# Fitting a nanobody to an SRPBCC family protein

An aspartate on a surface loop is the landmark of this binding site, with a proline just along the chain and a glycine-rich loop nearby. The target is an SRPBCC family protein from Actinomycetota, and the binder is a 121-residue nanobody. Every structure and binding effect described here is computed, not measured.

Target sequence: MRSPEAGSHRIRAPMGPISAEIEIDAPRERVFAFLADLAARPSFTDHFLTGFHLTRIESAGVGAGARFRAKGPLRSVWQDTCITSLEEPFRIVEAGRGGRGNRIPNHTVWELKEASGGLTTVRVAYWTQPRPGDRGLELFSLGSVWQARGWRQALRRLRDELESDEALPERIAVAGGNRYATGIP

Starting nanobody: EVQLVESGGGLVQAGGSLRLSCAASGRTSSLYSMGWFRQAPGKERTFVARIKLSNGITYYADSVKGRFTISRDNAKNTVYLQMNSLKPEDTAIYYCAASGKRGNVRNYDYWGQGTQVTVSS

Predicted complex (target, then binder):
Amino acid sequence: MRSPEAGSHRIRAPMGPISAEIEIDAPRERVFAFLADLAARPSFTDHFLTGFHLTRIESAGVGAGARFRAKGPLRSVWQDTCITSLEEPFRIVEAGRGGRGNRIPNHTVWELKEASGGLTTVRVAYWTQPRPGDRGLELFSLGSVWQARGWRQALRRLRDELESDEALPERIAVAGGNRYATGIP
Amino acid sequence: EVQLVESGGGLVQAGGSLRLSCAASGRTSSLYSMGWFRQAPGKERTFVARIKLSNGITYYADSVKGRFTISRDNAKNTVYLQMNSLKPEDTAIYYCAASGKRGNVRNYDYWGQGTQVTVSS
């Protein structure tokens, strides 16, 4: 009684996921708010996600979207993303498309867990779903090793940002929003 | 060489409020974080709340969010825990703790003697 979906998995296997994890000495709500605002995203990702710009008016919340170039081993690949789900304060789901003709789906999931002593464990997972004909191009262009290195460094930069003794940094001129800094008591 | 002294514990009816104080003395300039843990009878000590001393950022366990507020008075090296909407499950010995190590909350270097909080139904 095997379902047809077993055959579908053989034809279309995801590439990845890559995942990375870090502990950050910041309250989970503060980490969540920072991640849920795409205007803040370049501050810790611009080493491998460049040309980052918002594609919708809202920079935060479900429906917020952005487009950027993801650096690969030989060339950069345009990708977009959109926040599709927010489960405050512990989960953010993003989905988008990239590559030539925007035909390769991509997915990003953030998970935030309370760790001992009020620290926050932040996990990011990233994967794509190329068709069989696009798998070689995806491997050539992005490579899972390059993306894993990029996200590991992003988590270290995120930690440095959120653990800073200074007030939260200026949001960024690129996104034009300083939403996280307002309303924090 | 840092000493912590708690005060403000007691008996209160459910729904009531208490304010705990923790005064730090000694070489307090090296402290990074101060906070509160609690231990109910027969249970492990658990995190309640803490404040990062350099910038005032506060942290709360999920079980106390919205009900408890941690604050500090830098002039007096004192940290406060305002406990509102108290429930019988908040009954515990509350310990003040302080750390001089950034991000190492498991190894709080200094502990107070504890103060009993009892919430009756």
């Amino acid at each position: 009684m095997r379902s047809p979906e077993a055959g579908s998995h053989r034809i279309r296997a995801p590439m990845g996921p890559i995942s990375a994890e870090i502990e950050i000495d910041a309250p989970r709500e503060r980490v969540f708010a920072f991640l849920a605002d795409l205007a803040a995203r370049p501050s810790f990702t611009d080493h491998f996600l460049t040309g980052f710009h918002l594609t919708r008016i809202e920079s935060a919340g479900v429906g917020a979207g952005a487009r950027f170039r993801a650096k690969g081993p030989l060339r950069s690949v345009w990708q977009d993303t959109c926040i599709t789900s927010l489960e405050e304060p512990f989960r953010i789901v993003e989905a988008g498309r990239g590559g030539r003709g925007n035909r390769i789906p991509n997915h990003t999931v953030w998970e935030l867990k309370e760790a001992s002593g009020g620290l926050t464990t932040v996990r990011v997972a990233y994967w794509t779903q190329p068709r069989p004909g696009d798998r070689g191009l995806e491997l050539f262009s992005l490579g899972s090793v390059w993306q894993a290195r990029g996200w590991r460094q992003a988590l270290r930069r995120l930690r440095d940002e959120l653990e800073s003794d200074e007030a939260l940094p200026e949001r960024i001129a690129v996104a034009g929003g300083n939403r996280y800094a307002t309303g924090i008591p | 060489e840092v000493q912590l002294v708690e005060s403000g514990g007691g008996l209160v009816q459910a729904g009531g409020s208490l304010r705990l104080s923790c005064a730090a003395s000694g070489r307090t300039s090296s402290l990074y974080s101060m906070g509160w843990f609690r231990q109910a009878p027969g249970k492990e000590r658990t995190f309640v709340a803490r404040i990062k001393l350099s910038n005032g950022i506060t942290y709360y366990a999920d079980s106390v969010k919205g009900r408890f507020t941690i604050s500090r008075d830098n002039a007096k090296n004192t940290v406060y825990l305002q406990m509102n909407s108290l429930k019988p499950e908040d009954t515990a010995i509350y310990y003040c703790a302080a750390s001089g190590k950034r991000g190492n909350v498991r190894n709080y270097d200094y502990w107070g003697q504890g103060t009993q909080v009892t919430v009756s139904s």

Numbering runs sequentially along each chain, without an antibody scheme. In the starting model, the binder's Tyr32, Arg50 and Tyr59 converge on that aspartate, target Asp25. Binder Ile57 lies against target Pro27 and Arg30, while binder Phe47 covers target Gly117 and Gly118. Each mutant is built from and compared with the current lead, the best design so far.

## T58L

Problem: If the T58L mutant were made, would it lose grip on the target?

Solution: No, its predicted grip tightens greatly, and it becomes the current lead. Threonine and leucine at this CDR2 position both only graze target Pro27, but binder Lys52 gains a salt bridge to target Asp165. The benefit may be indirect, through how the loop sits.

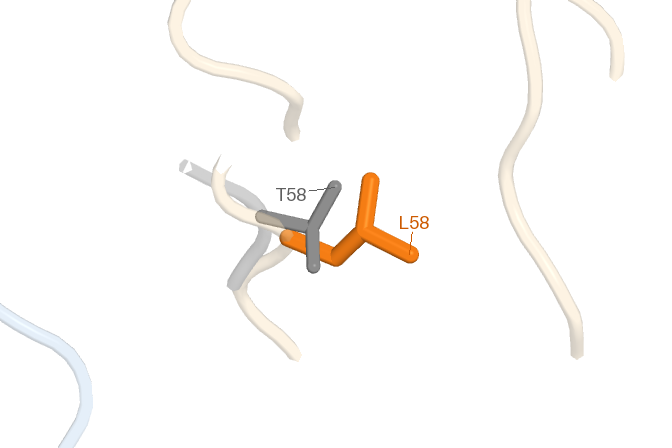
T58L, with the old side chain gray and the new one orange; target residues, blue in other close-ups, are too distant to appear. In every panel, a dashed line is a polar contact in that particular model; the description keeps to bonds found in a majority of the models.

## I57F/L58I

Problem: Good or bad for binding: I57F/L58I?

Solution: Very bad, the prediction says. Binder Ile57 normally rests against target Pro27 and Arg30, and the mutant cannot be placed reliably on the target. A phenyl ring may be too bulky there, but either mutation could be responsible.

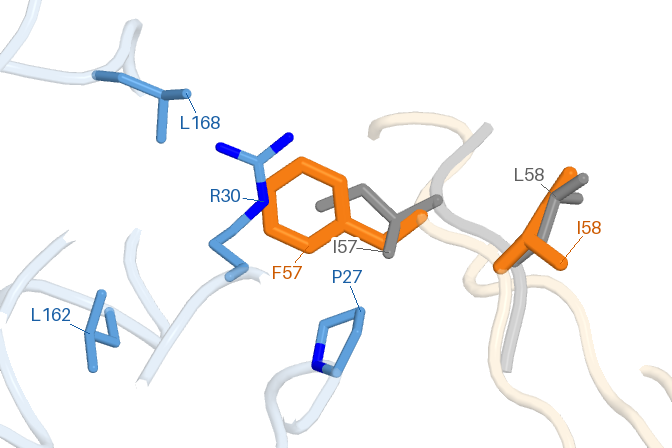
I57F/L58I with target Pro27, Arg30, Leu162 and Leu168.

## Y59L

Problem: Would Y59L strengthen how the binder grips the target?

Solution: No, it sharply weakens the modelled grip. In CDR2, Tyr59 lies across target Asp25, Ala26 and Pro27 and hydrogen-bonds to the aspartate's side chain and backbone. Leucine keeps only the Ala26 and Pro27 contacts, while binder Lys52 leaves target Glu163 and Asp165 for Asp25. A short, branched side chain probably covers this loop less well than a flat ring.

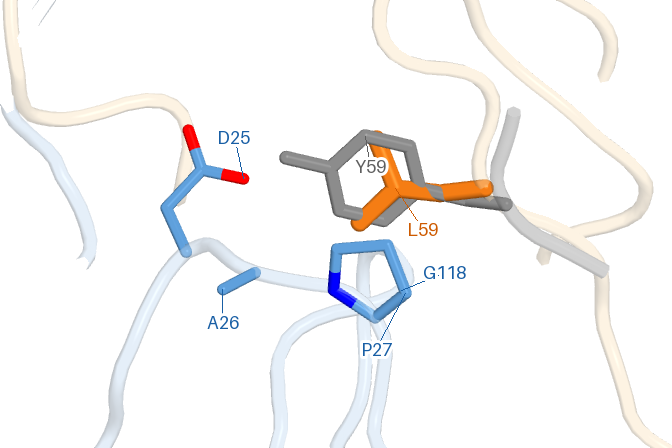
Y59L with target Asp25, Ala26, Pro27 and Gly118.

## L58I

Problem: Should L58I be considered a gain-of-binding mutant?

Solution: No, it is predicted to lose binding. Isoleucine brushes target Pro27 just as leucine does, so the contacts offer no explanation. Like the original threonine, it branches at the beta carbon, next to the backbone, which may suit CDR2 less well.

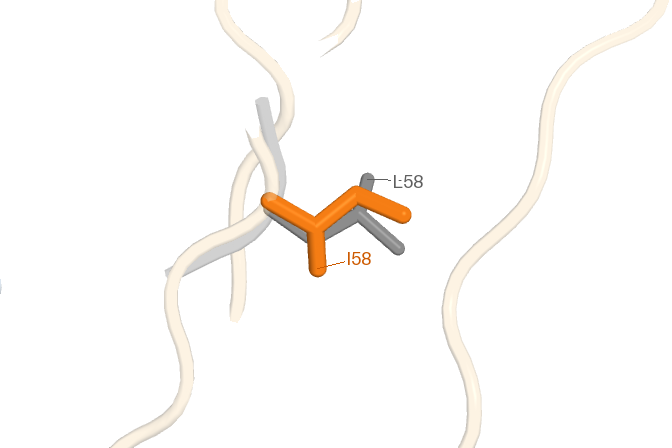
L58I, with no target residue near enough to draw.

## I57E

Problem: Is I57E better, worse or the same as the current lead for binding?

Solution: Worse, by computation. Glutamate keeps the contacts with target Pro27 and Arg30 and even adds a salt bridge to that arginine, but binder Lys52 loses its hold on target Glu163 and Asp165. The new ion pair may not repay that loss and the cost of pulling water away from a carboxylate.

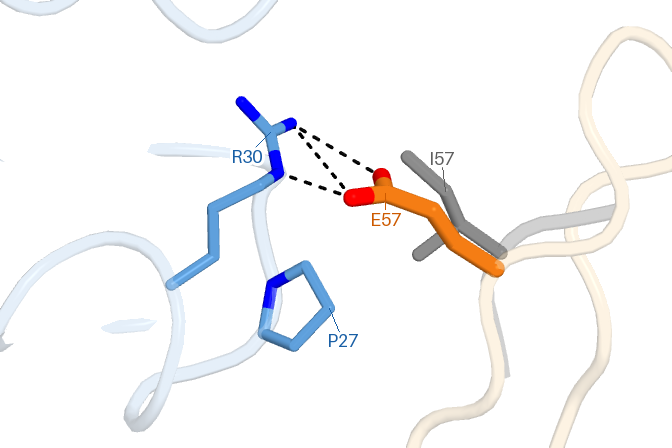
I57E with target Pro27 and Arg30.

## L58V

Problem: If the L58V mutant were made, would it lose grip?

Solution: Yes, its grip is expected to loosen. The glancing contact with target Pro27 is unchanged. Valine is also beta-branched, which supports the idea that shape matters here beyond simple hydrophobicity.

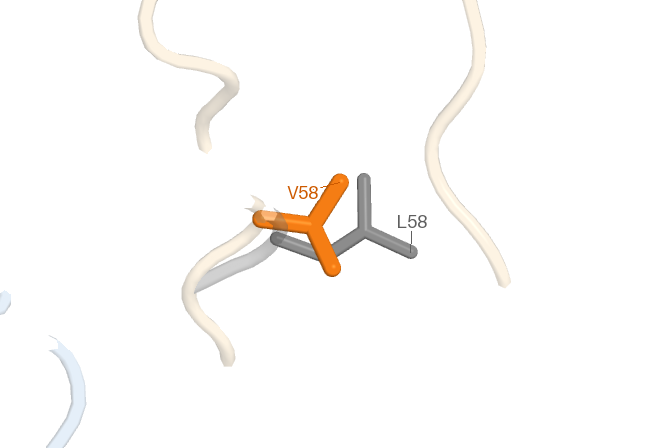
L58V, with no target residue in drawing range.

## L58W

Problem: Good or bad for binding: L58W?

Solution: Bad, with a large predicted loss. Leucine hardly reaches target Pro27, yet with tryptophan the model finds no convincing bound arrangement. The large indole may crowd its neighbours and disturb CDR2.

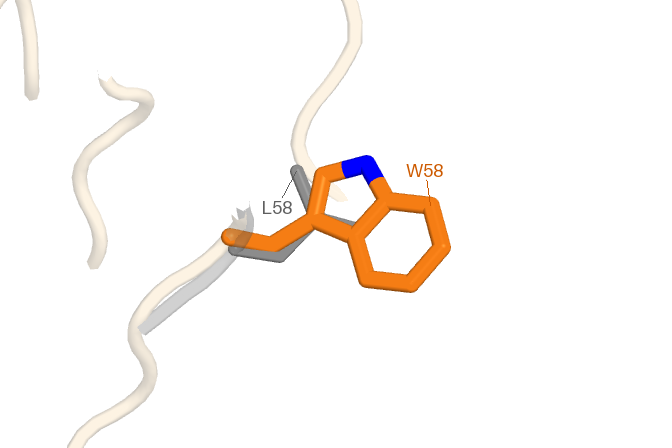
L58W, with no target residue close enough to show.

## Y108M

Problem: Would Y108M strengthen the binder's grip?

Solution: Yes, it strengthens predicted binding and joins T58L in the current lead. Tyr108 in CDR3 only skims target Gly117, and methionine makes no lasting target contact. Elsewhere, binder Arg106 settles against target Ser116, and binder Arg102 regains the starting design's salt bridge to target Glu163, though it also nears the like-charged target Arg159. Replacing the ring may let CDR3 sit more favorably.

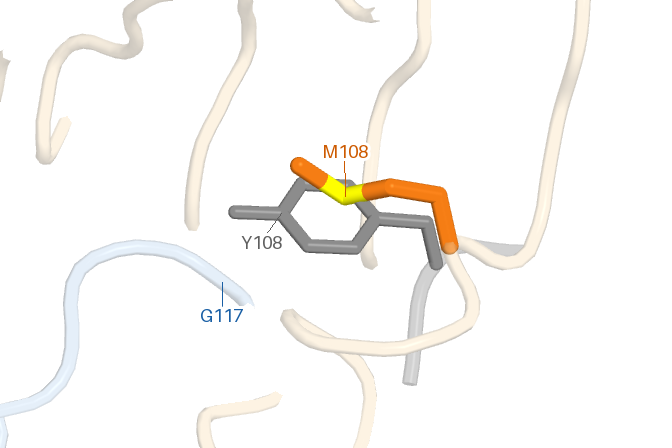
Y108M with target Gly117.

## Y59D

Problem: Does Y59D count as a gain-of-binding mutant?

Solution: No, computed binding falls steeply. The binder's tyrosine spans target Asp25, Ala26, Pro27 and Gly118, whereas the mutant has no dependable docked position. Aspartate removes the ring and would bring negative charge close to target Asp25, both likely penalties.

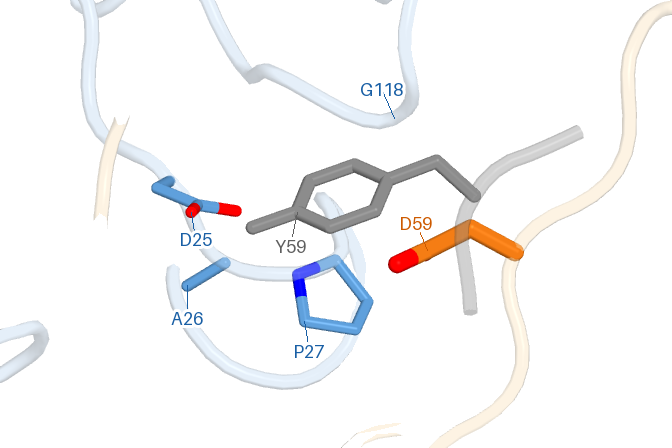
Y59D with target Asp25, Ala26, Pro27 and Gly118.

## M34I/Y59F

Problem: Does M34I/Y59F bind better, worse or the same as the current lead?

Solution: Better, in the prediction, and both mutations are carried forward. Binder Phe59 gives up tyrosine's hydrogen bonds to target Asp25 but still covers Asp25, Ala26, Pro27 and Gly118, suggesting that the ring matters more than the hydroxyl. Position 34 in CDR1 makes no persistent target contact before or after, and binder Arg102 is no longer close to target Arg159. Neither mutation is tested alone, so the credit cannot be assigned.

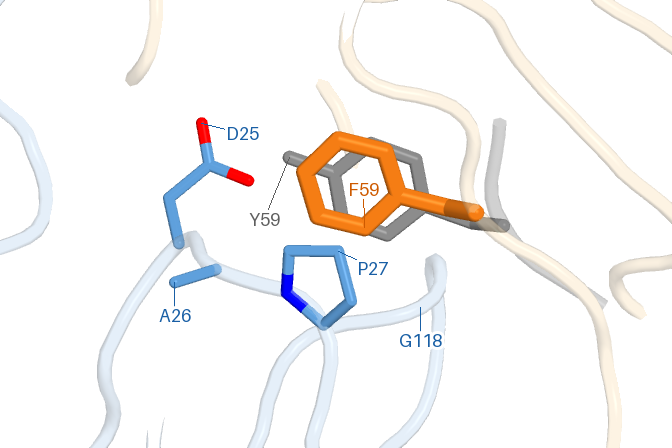
The Y59F mutation with target Asp25, Ala26, Pro27 and Gly118.

## R106Q

Problem: If the R106Q mutant were made, would its grip loosen?

Solution: No, its modelled grip stays about the same, and the current lead stands. Arg106 in CDR3 forms a salt bridge with target Glu23 and a hydrogen bond with target Ser116. Glutamine instead hydrogen-bonds to Glu23 and rests against target Ser116 and Leu119, apparently a fair exchange.

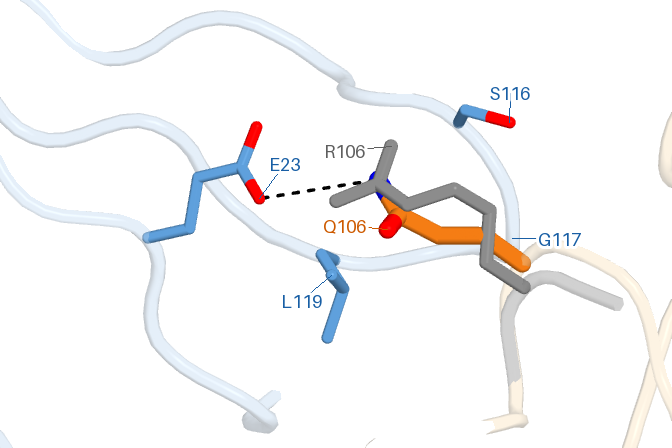
R106Q with target Glu23, Ser116, Gly117 and Leu119.

## L58F/F59L

Problem: Good or bad for binding: L58F/F59L?

Solution: Bad, as computed. Binder Phe58 remains at the fringe of target Pro27, while binder Leu59 keeps target Ala26 and Pro27 but loses Asp25 and Gly118. Binder Lys52 again swings from target Glu163 and Asp165 to Asp25. The resemblance to Y59L hints at the missing ring, though L58F may also contribute.

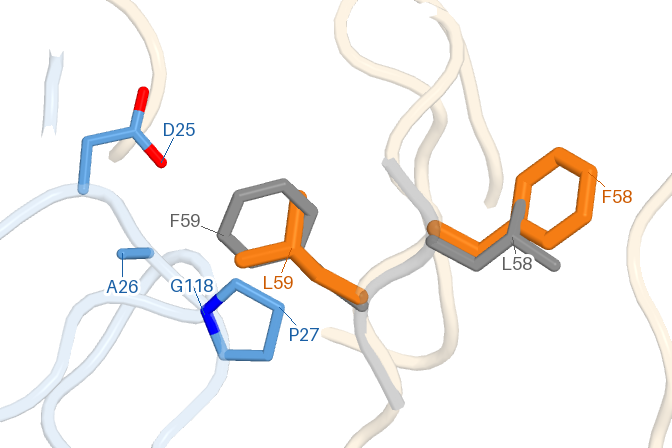
L58F/F59L with target Asp25, Ala26, Pro27 and Gly118.

## R50N/L58I

Problem: Would R50N/L58I strengthen the hold on the target?

Solution: No, the predicted hold is far weaker, and no reliable complex emerges. Arg50 in CDR2 normally pairs with target Asp25 and hydrogen-bonds to the backbone of target Gly117. Asparagine lacks the charge and probably the reach, but L58I is unfavorable alone, so the loss cannot be pinned wholly on R50N.

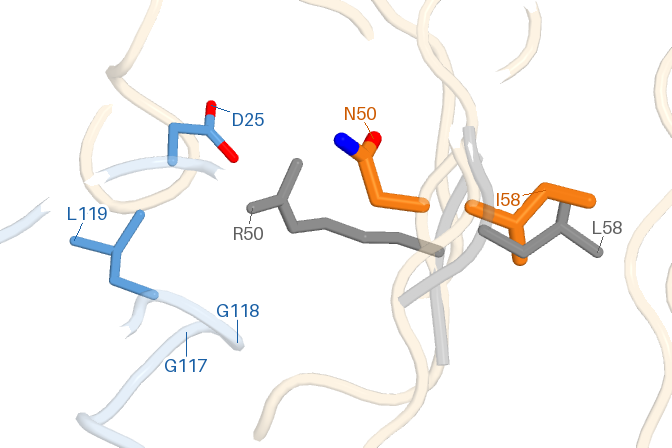
R50N/L58I with target Asp25, Gly117, Gly118 and Leu119.

## R106K

Problem: Should R106K be considered a gain-of-binding mutant?

Solution: No, the predicted effect is roughly neutral, so arginine stays. Lysine preserves the salt bridge to target Glu23 and the contact with target Ser116, trading the hydrogen bond to that serine for a contact with target Leu119. This position seems to accept various long, polar side chains.

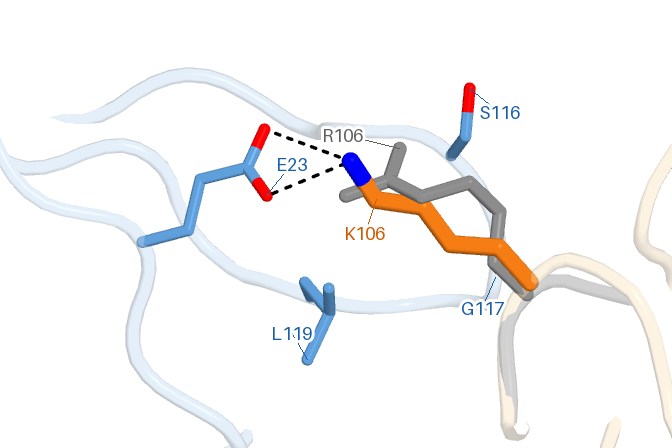
R106K with target Glu23, Ser116, Gly117 and Leu119.

## R50Y

Problem: Is R50Y better, worse or the same as the current lead for binding?

Solution: Far worse, according to the model, which no longer settles on a binding mode. Binder Arg50 links separate target loops through Asp25 and Gly117. A rigid, neutral tyrosine cannot supply the salt bridge and probably fits the space poorly.

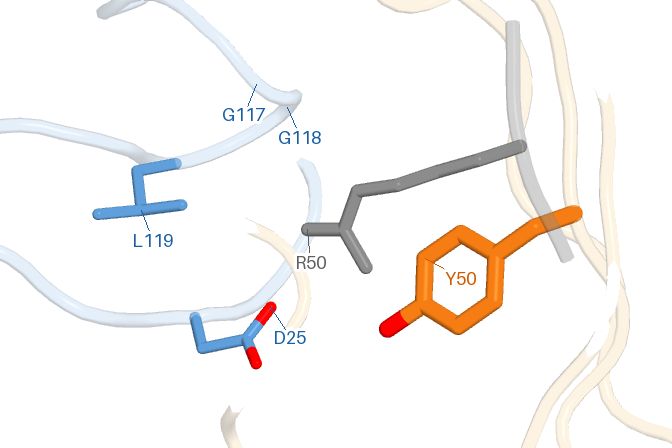
R50Y with target Asp25, Gly117, Gly118 and Leu119.

## F59K

Problem: If the F59K mutant were made, would it lose grip on the target?

Solution: Yes, its predicted grip loosens greatly, and its placement becomes uncertain. Lysine might seem a natural partner for target Asp25, but it replaces a ring that covers that residue along with target Ala26, Pro27 and Gly118. Opposite charge appears to be no substitute for a flat, nonpolar face.

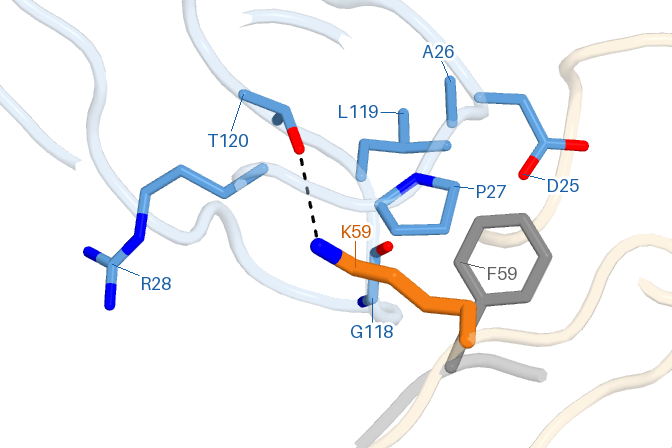
F59K with nearby target residues, including Asp25, Ala26, Pro27, Arg28 and Gly118.

## M34I/T58L/Y59F/Y108M: what this target wants

The best design overall carries M34I/T58L/Y59F/Y108M. It is predicted to bind far better than the starting nanobody, with a confidently modelled interface.

Final nanobody: EVQLVESGGGLVQAGGSLRLSCAASGRTSSLYSIGWFRQAPGKERTFVARIKLSNGILFYADSVKGRFTISRDNAKNTVYLQMNSLKPEDTAIYYCAASGKRGNVRNMDYWGQGTQVTVSS

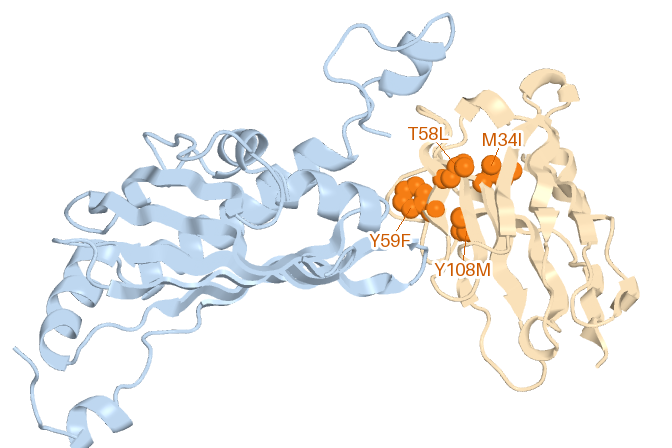
The whole final complex, with the target pale blue, the binder pale orange and the side chains that differ from the start as orange spheres.

The predictions favor an interface built around the binder's CDR2. Arginine at position 50 pairs with target Asp25 and reaches the glycine loop, an aromatic ring at 59 covers target Asp25 through Pro27, and isoleucine at 57 lies against target Pro27 and Arg30. Around this core, binder Lys52 and Arg102 meet target Asp165 and Glu163, respectively.

Binder positions with little direct contact also count. The predictions prefer leucine at 58 and methionine over tyrosine at 108, perhaps for their effect on loop shape, while arginine, lysine and glutamine serve about equally at 106. They argue against giving up Arg50, replacing the ring at 59 with leucine or a charged residue, placing glutamate at 57, or putting a beta-branched residue or tryptophan at 58.